# Mutating an antibody against coagulation factor V

The target is a plastocyanin-like domain of human coagulation factor V, a blood-clotting cofactor. The site lies mostly on strands and mixes hydrophobic and polar residues.

Target: TQKTFDKQIVLLFAVFDESKSWSQSSSLMYTVNGYVNGTMPDITVCAHDHISWHLLGMSSGPELFSIHFNGQVLEQNHHKVSAITLVSATSTTANMTVGPEGKWIISSLTPKHLQAGMQAYIDIKNC

Starting antibody Fv: VH: QVQLVQSGAEVKKPGASVKVSCKAFGYTFDVDLIHWVRQAPGQGLEWVGWILMAFGITNYAQKFQGRVTMTRDTSISTAYMELSRLRSDDTAVYYCARQDWDDNALDIWGQGTMVTVSS VL: DIQMTQSPSSVSASVGDRVTIACRASESINNNLNWYQQRPGKAPQLLIYAASSLESGVPSRFSGSGSGTDFTLTINSLQPEDFATYYCQQSNLLPLTFGGGTKLEIK

A model of the two together, with the target as the first chain:
């Protein structure tokens, strides 16, 4: 049975090669929806919303994204999951019934991604 | 039913540009991941790149970097691919195709747009 | 870039035959392998995703197998509509790459 969703939200976890920068010591940028260092604006949702999350990984090299929605339970293929794995060029959908009011983190737990701030925040409001 | 309908055939001279459109029917096109794939006459399939409709973020095959631009207009459910500085080996059918979020395959294809580059 | 090698480049067969088409990746792609059918003058159509999963509406005479670097598409009991060109495609790493195709012709 296909659920009706209150929102569809896309998250792109991407590693960019910034090789054309002459002034930088690092050529790789780790982003969520194009934002670096955890600077993505908060994702505001309503408590008890039904959300369809579309997750996409991107990199020209081998990359593993281990996406964790802290404080929330996700569902894929009728199974509850706590983390989503993506490799380069892959996408998936995970469903969520949003929990109570609060603010929680979405991050890639791959060590280099975590250190680079490959993360975003869910801000849950009572609507 | 979901369909992708592309703009009509184009004949261009070397050095010109072409812009191909891909319009979605029967579905809201504002979150999709849209790929462009070309096929030269009698040849196989070659990936050109993709555009993420939600944000206009793109990824191009290295062969096309600097010559291809992918854009979109979500208000009319349309993706575009523009290829510049055309040469005879750009003659091909250009397809748009949707990536299914769950199975990572190109599940819906446009009918293709023939682009002929000749002097 | 991951190179995808298909063999054979063409095959002649009769209605009712069993045909196997091979696809090899230059490095492991796990099960991130799709198969497409392209009839003359038409856009490609998805047949199989994730190496072995049949797309909705695809007849059960089509099957896929393999993982890692070696994959096969099998067509049991060929039908007239199966005479087409078949492509494998990896979705493990950008850029996406296709095999060179296998043209299946009527004998």

Antibody residues carry HC (heavy chain) or LC (light chain); unprefixed residues belong to the target. Numbering runs sequentially along each chain. All structures and outcomes are computed predictions, so real binding may differ. Each trial modifies, and is compared with, the best design so far, called the template.

## Trial 1: HC Val31Ile/Ala54Ser/Asn104Lys and LC Pro95Ser

HC Val31 contacts Val10, HC Ala54 grazes it, HC Asn104 touches Thr90 and hydrogen-bonds to Ser91, and LC Pro95 has no stable contact. What follows from replacing all four?

The modelled interface improves, and this becomes the template. HC Ile31 reaches Gln8 as well as Val10, while HC Lys104 keeps only the bond to Ser91's backbone. The pose shifts: LC Leu94 gains a backbone hydrogen bond with Ala89, and some HC contacts with Leu56 and Ser91 disappear. No single mutation can be credited.

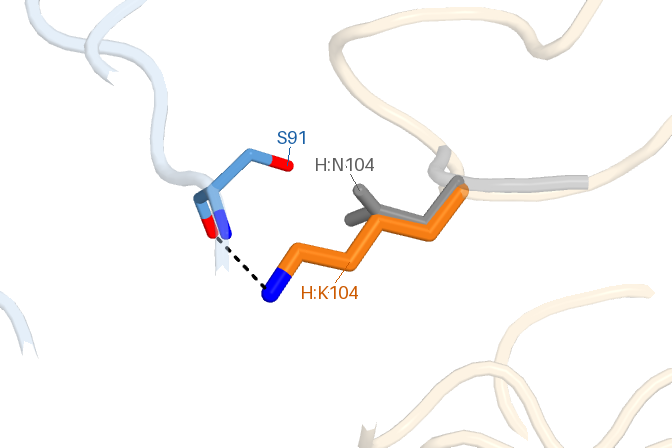
HC Asn104Lys near Ser91, with the old binder overlaid on the new pose (old side chain gray, new orange, target blue). Throughout, dashed lines are the polar contacts of just the one model drawn; the text goes by what most predictions agree on, which may be fewer bonds.

## Trial 2: HC Ser54Tyr/Lys104Asn and LC Asn92Leu/Leu94Thr

HC Ser54 grazes Val10, HC Lys104 bonds to Ser91, LC Asn92 brushes Thr90, and LC Leu94 rests against Ala89 and Thr90. How do their replacements fare?

They are predicted to be severely damaging, and the template stays. No reliable pose emerges, so contacts cannot identify the cause.

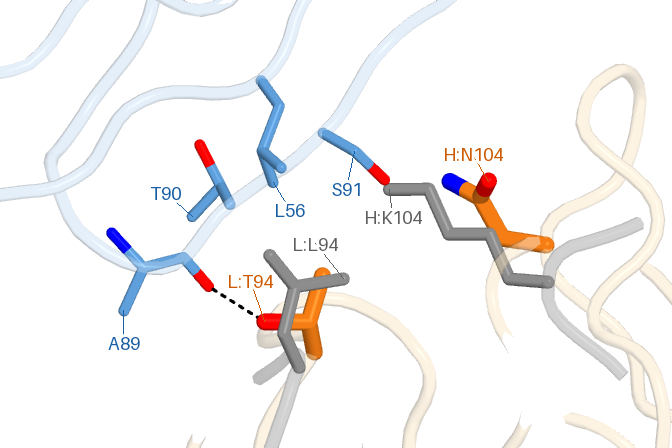
LC Leu94Thr and HC Lys104Asn with Leu56, Ala89, Thr90 and Ser91.

## Trial 3: HC Leu52Phe/Ile57Phe/Trp101Met and LC Leu94Tyr

HC Leu52 touches Val10, HC Ile57 touches Leu12, HC Trp101 spans Val10, His54 and Leu56, and LC Leu94 meets Ala89 and Thr90. What does redistributing the aromatic rings do?

The modelled interface deteriorates sharply, and the mutations are dropped. The antibody's placement becomes uncertain. Crowding or the missing tryptophan could contribute, but the effects cannot be separated.

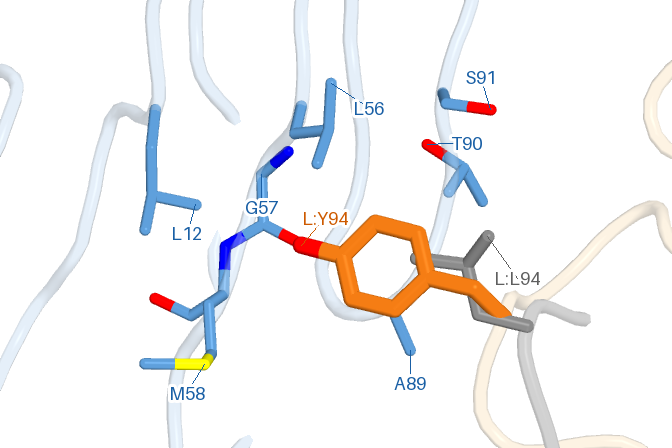
LC Leu94Tyr with Leu56, Met58, Ala89 and their neighbours.

## Trial 4: HC Ile31Val/Phe55Ala/Ile57Thr/Lys104Asn

HC Ile31 contacts Gln8 and Val10, HC Phe55 meets Asn33, HC Ile57 meets Leu12, and HC Lys104 bonds to Ser91. What happens with smaller side chains?

Affinity is expected to fall greatly, so the template is kept. There is no dependable pose to inspect, though removing so much hydrophobic surface is a plausible cause.

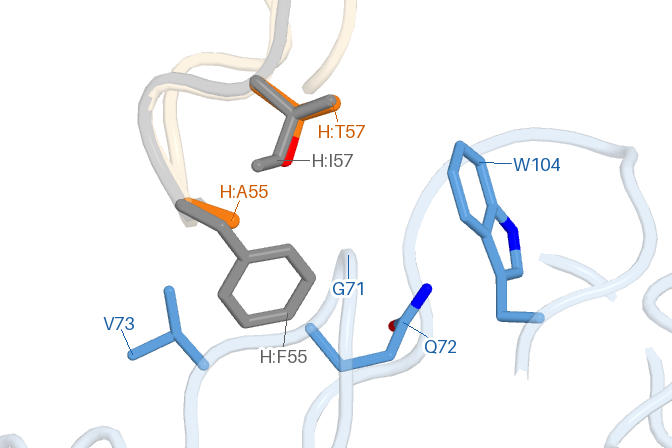
HC Phe55Ala/Ile57Thr with target Gly71, Gln72, Val73 and Trp104, the old binder overlaid on the new pose.

## Trial 5: LC Leu93Ala

LC Leu93, in CDR-L3, only brushes Ala89 and Thr90. Does trimming it matter?

The mutation is predicted to be damaging and is discarded. Alanine grazes just Ala89, while HC Ile57 gains contact with Trp22. These small changes do not readily explain the result.

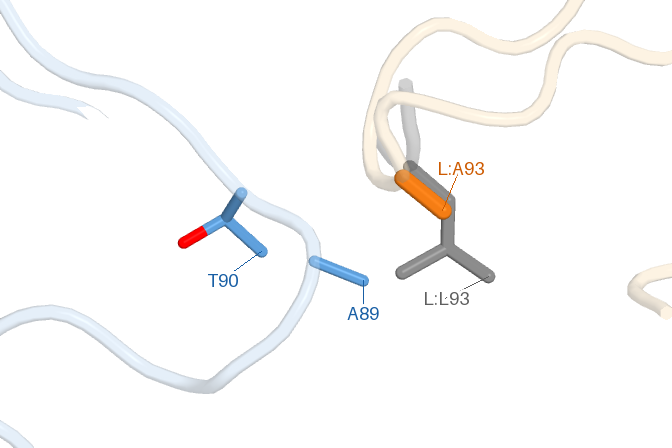
LC Leu93Ala beside Ala89 and Thr90.

## Trial 6: HC Gln99Tyr

HC Gln99, in CDR-H3, has had no stable target contact since the pose shifted. What does tyrosine do here?

It is expected to enhance affinity and joins the template. HC Tyr99 hydrogen-bonds to Ser91, and LC Leu94 now reaches Leu56. The benefit may come from the bond or from adjusted packing nearby.

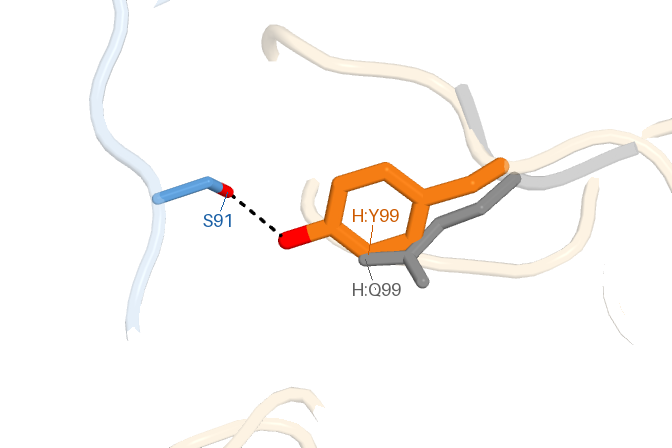
HC Gln99Tyr beside Ser91.

## Trial 7: HC Trp101Phe

HC Trp101, in CDR-H3, lies against Val10, His54 and Ser91, and its backbone bonds to Thr93. How does a smaller ring compare?

The modelled interface deteriorates, so tryptophan stays. Phenylalanine touches Val10, His54 and Leu56, but the Ser91 contact and Thr93 bond vanish, and HC Ile31 leaves Val10. The broader indole probably seats the loop better across these strands.

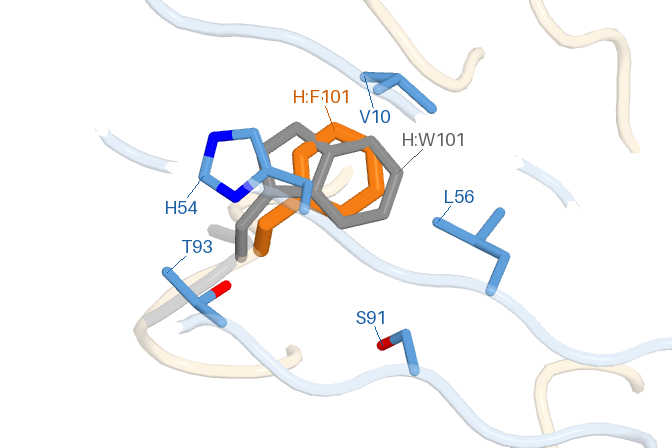
HC Trp101Phe with Val10, His54, Leu56, Ser91 and Thr93.

## Trial 8: HC Lys104Pro

HC Lys104, also in CDR-H3, hydrogen-bonds to Ser91's backbone. What if proline takes its place?

Reduced affinity is expected, and lysine is retained. Proline makes no lasting contact, and HC Ile31 again leaves Val10. Proline cannot donate a hydrogen bond and restricts the backbone; either could explain the loss.

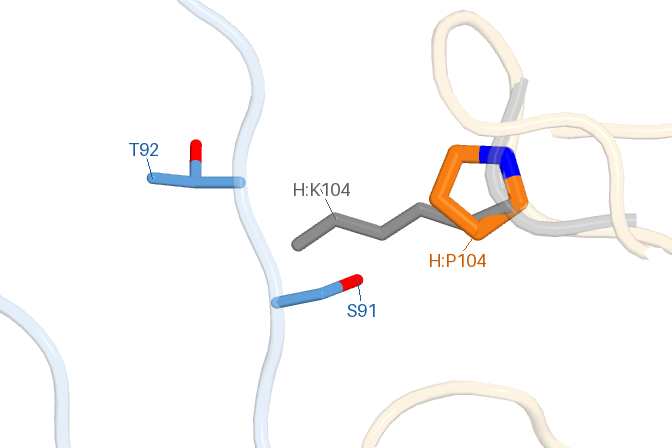
HC Lys104Pro near Ser91 and Thr92.

## Trial 9: LC Asn30Ser

LC Asn30, in CDR-L1, has no consistent target contact. Does serine change anything?

It is predicted to be tolerated without benefit, leaving the template as it is. Serine also stays clear of the target, which likely explains the tie.

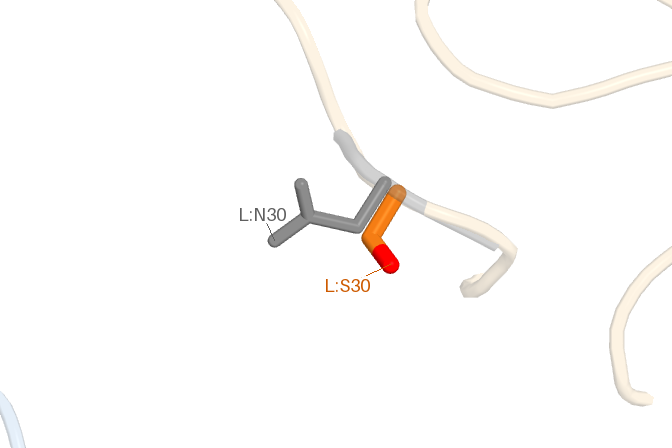
LC Asn30Ser, with no target residue close enough to show.

## Trial 10: HC Phe55Leu

HC Phe55, in CDR-H2, leans on the loop residue Asn33. What comes of exchanging its ring for a branched chain?

The exchange is predicted to be advantageous and enters the template. Leucine keeps Asn33 and adds Leu12, suggesting that its shape better fits the edge of this hydrophobic patch.

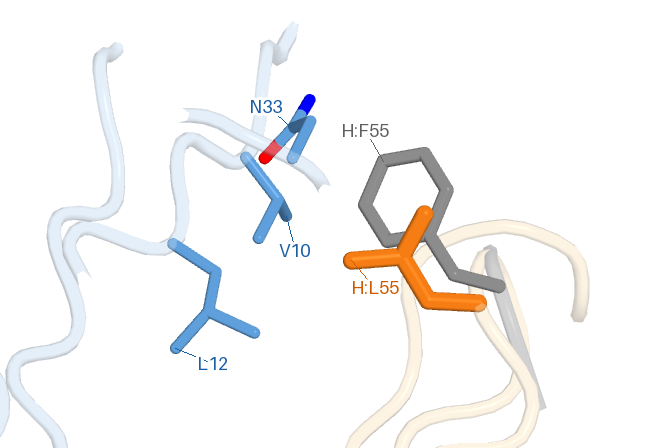
HC Phe55Leu with Val10, Leu12 and Asn33.

## Trial 11: LC Leu94Ser

LC Leu94, in CDR-L3, contacts Leu56, Ala89, Thr90 and Ser91, and pairs its backbone with Ala89's. How does a small polar residue fare?

Serine is expected to reduce affinity and is not kept. It preserves the backbone pairing and adds a side-chain bond to Ala89's backbone, but loses leucine's packing. The extra bond apparently cannot replace that nonpolar coverage.

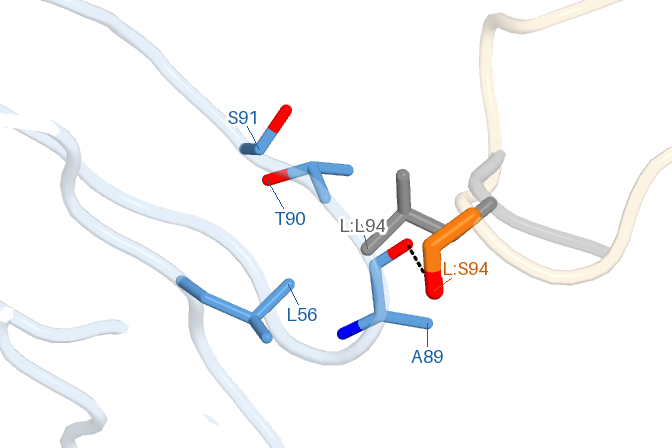
LC Leu94Ser with Leu56, Ala89, Thr90 and Ser91.

## Trial 12: HC Phe29Tyr

HC Phe29, in CDR-H1, makes no sustained target contact. What does adding a hydroxyl do?

The modelled interface holds about level, and the template stands. LC Leu93 gains contact with Ala89, but tyrosine itself engages nothing on the target, probably explaining the neutral result.

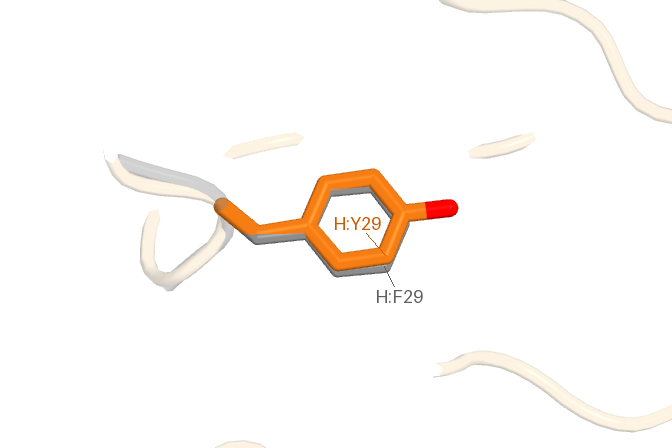
HC Phe29Tyr, with no target residue nearby.

## Trial 13: HC Lys104Arg

HC Lys104 donates its hydrogen bond to Ser91's backbone. How does arginine compare?

Predicted affinity hardly changes, so lysine remains. Arginine keeps that bond and adds another to Thr92. Either long donor seems sufficient, with no evident return on the added bond.

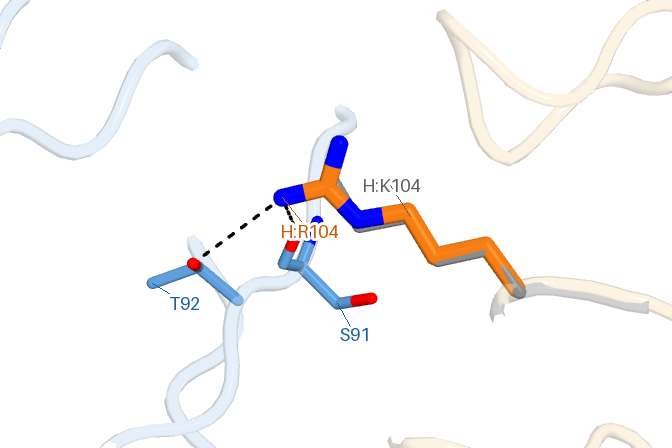
HC Lys104Arg beside Ser91 and Thr92.

## Trial 14: HC Leu55Ala

HC Leu55 bridges Leu12 and Asn33. What happens when it shrinks to a methyl group?

The modelled interface deteriorates, and leucine is kept. Alanine merely skims Asn33; HC Leu52 picks up Leu12, but HC Ile31 loses Val10. Alanine is probably too short for a space that leucine fits better than phenylalanine does.

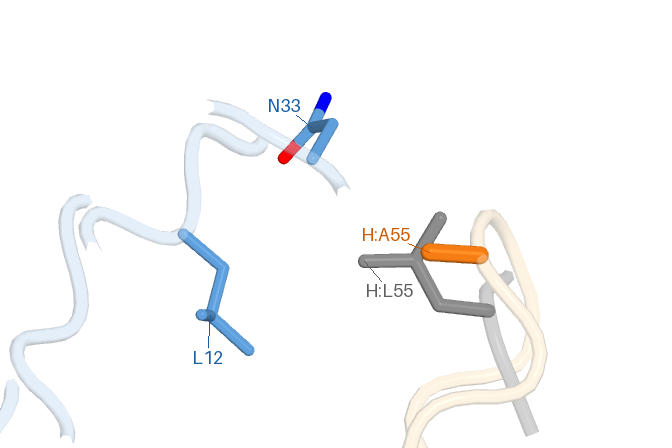
HC Leu55Ala near Leu12 and Asn33.

## Trial 15: HC Tyr99Asn

HC Tyr99 hydrogen-bonds to Ser91. What does a shorter polar residue do?

Asparagine is predicted to be tolerated, though the template keeps tyrosine. The bond disappears, HC Trp101 loses Val10, and LC Leu93 gains Ala89. The bond therefore seems dispensable here and may not explain tyrosine's earlier advantage over glutamine.

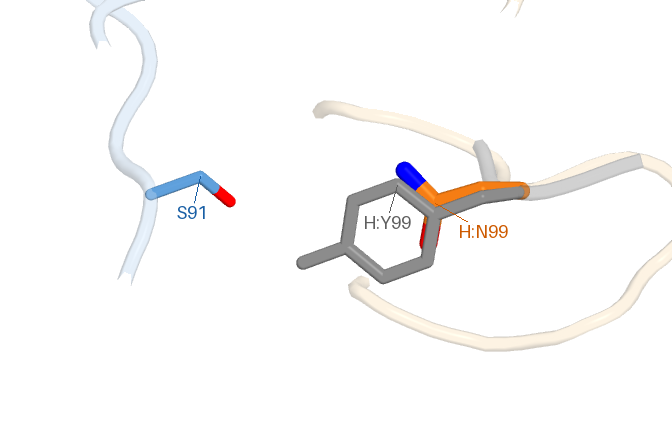
HC Tyr99Asn near Ser91.

## Trial 16: HC Asp32Glu

HC Asp32, in CDR-H1, lacks a regular target partner. Does lengthening it make a difference?

Expected affinity is about the same, and aspartate stays. Glutamate likewise finds no partner and preserves the charge, which probably accounts for this.

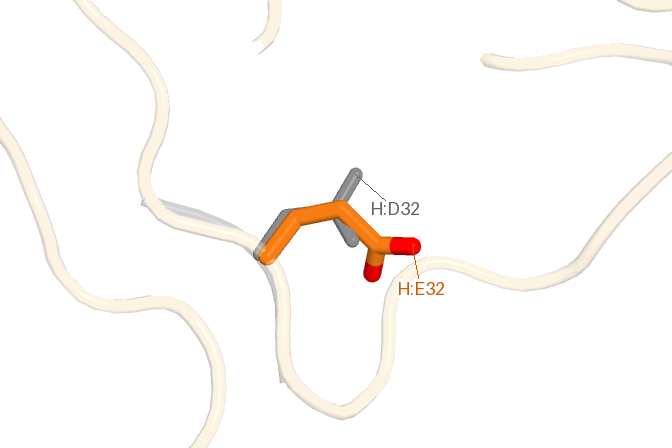
HC Asp32Glu, with no target residue in range.

## What the target asks of a binder

The best design comes from trial 10 and combines HC Val31Ile/Ala54Ser/Phe55Leu/Gln99Tyr/Asn104Lys with LC Pro95Ser. Its interface is confidently modelled and predicted to be far better than the starting one.

Final antibody Fv: VH: QVQLVQSGAEVKKPGASVKVSCKAFGYTFDIDLIHWVRQAPGQGLEWVGWILMSLGITNYAQKFQGRVTMTRDTSISTAYMELSRLRSDDTAVYYCARYDWDDKALDIWGQGTMVTVSS VL: DIQMTQSPSSVSASVGDRVTIACRASESINNNLNWYQQRPGKAPQLLIYAASSLESGVPSRFSGSGSGTDFTLTINSLQPEDFATYYCQQSNLLSLTFGGGTKLEIK

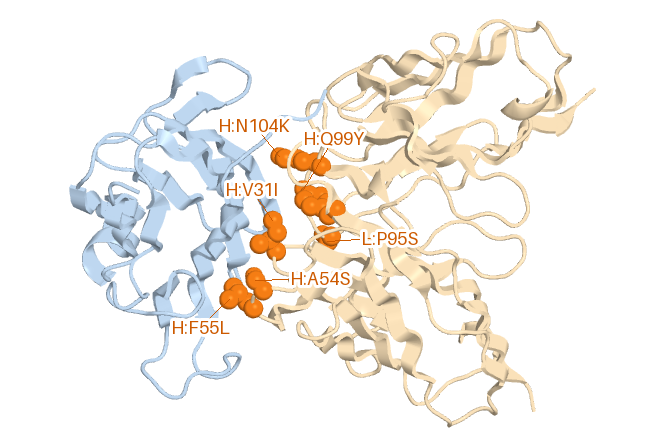
The final complex, with the target pale blue, the binder pale orange and mutated side chains as orange spheres.

The predictions favor hydrophobic coverage of Val10, Leu12, Leu56 and Met58. Single mutations support a broad aromatic at HC Trp101 and branched aliphatic chains at HC Leu55 and LC Leu94; LC Leu93 also outperforms alanine, for unclear reasons. HC Ile31, HC Trp50, HC Leu52 and HC Ile57 complete the surface, though none is tested alone.

Along the stretch from Ala89 to Thr93, the favored design uses backbone hydrogen bonds and a long donor at HC 104, where lysine and arginine serve equally. HC 99 accepts tyrosine or asparagine, and conservative changes away from the interface offer little.

The predictions argue against shrinking the key hydrophobic residues, trading their packing for a hydrogen bond, or placing proline at HC 104. Replacing several packing residues at once risks losing the pose altogether.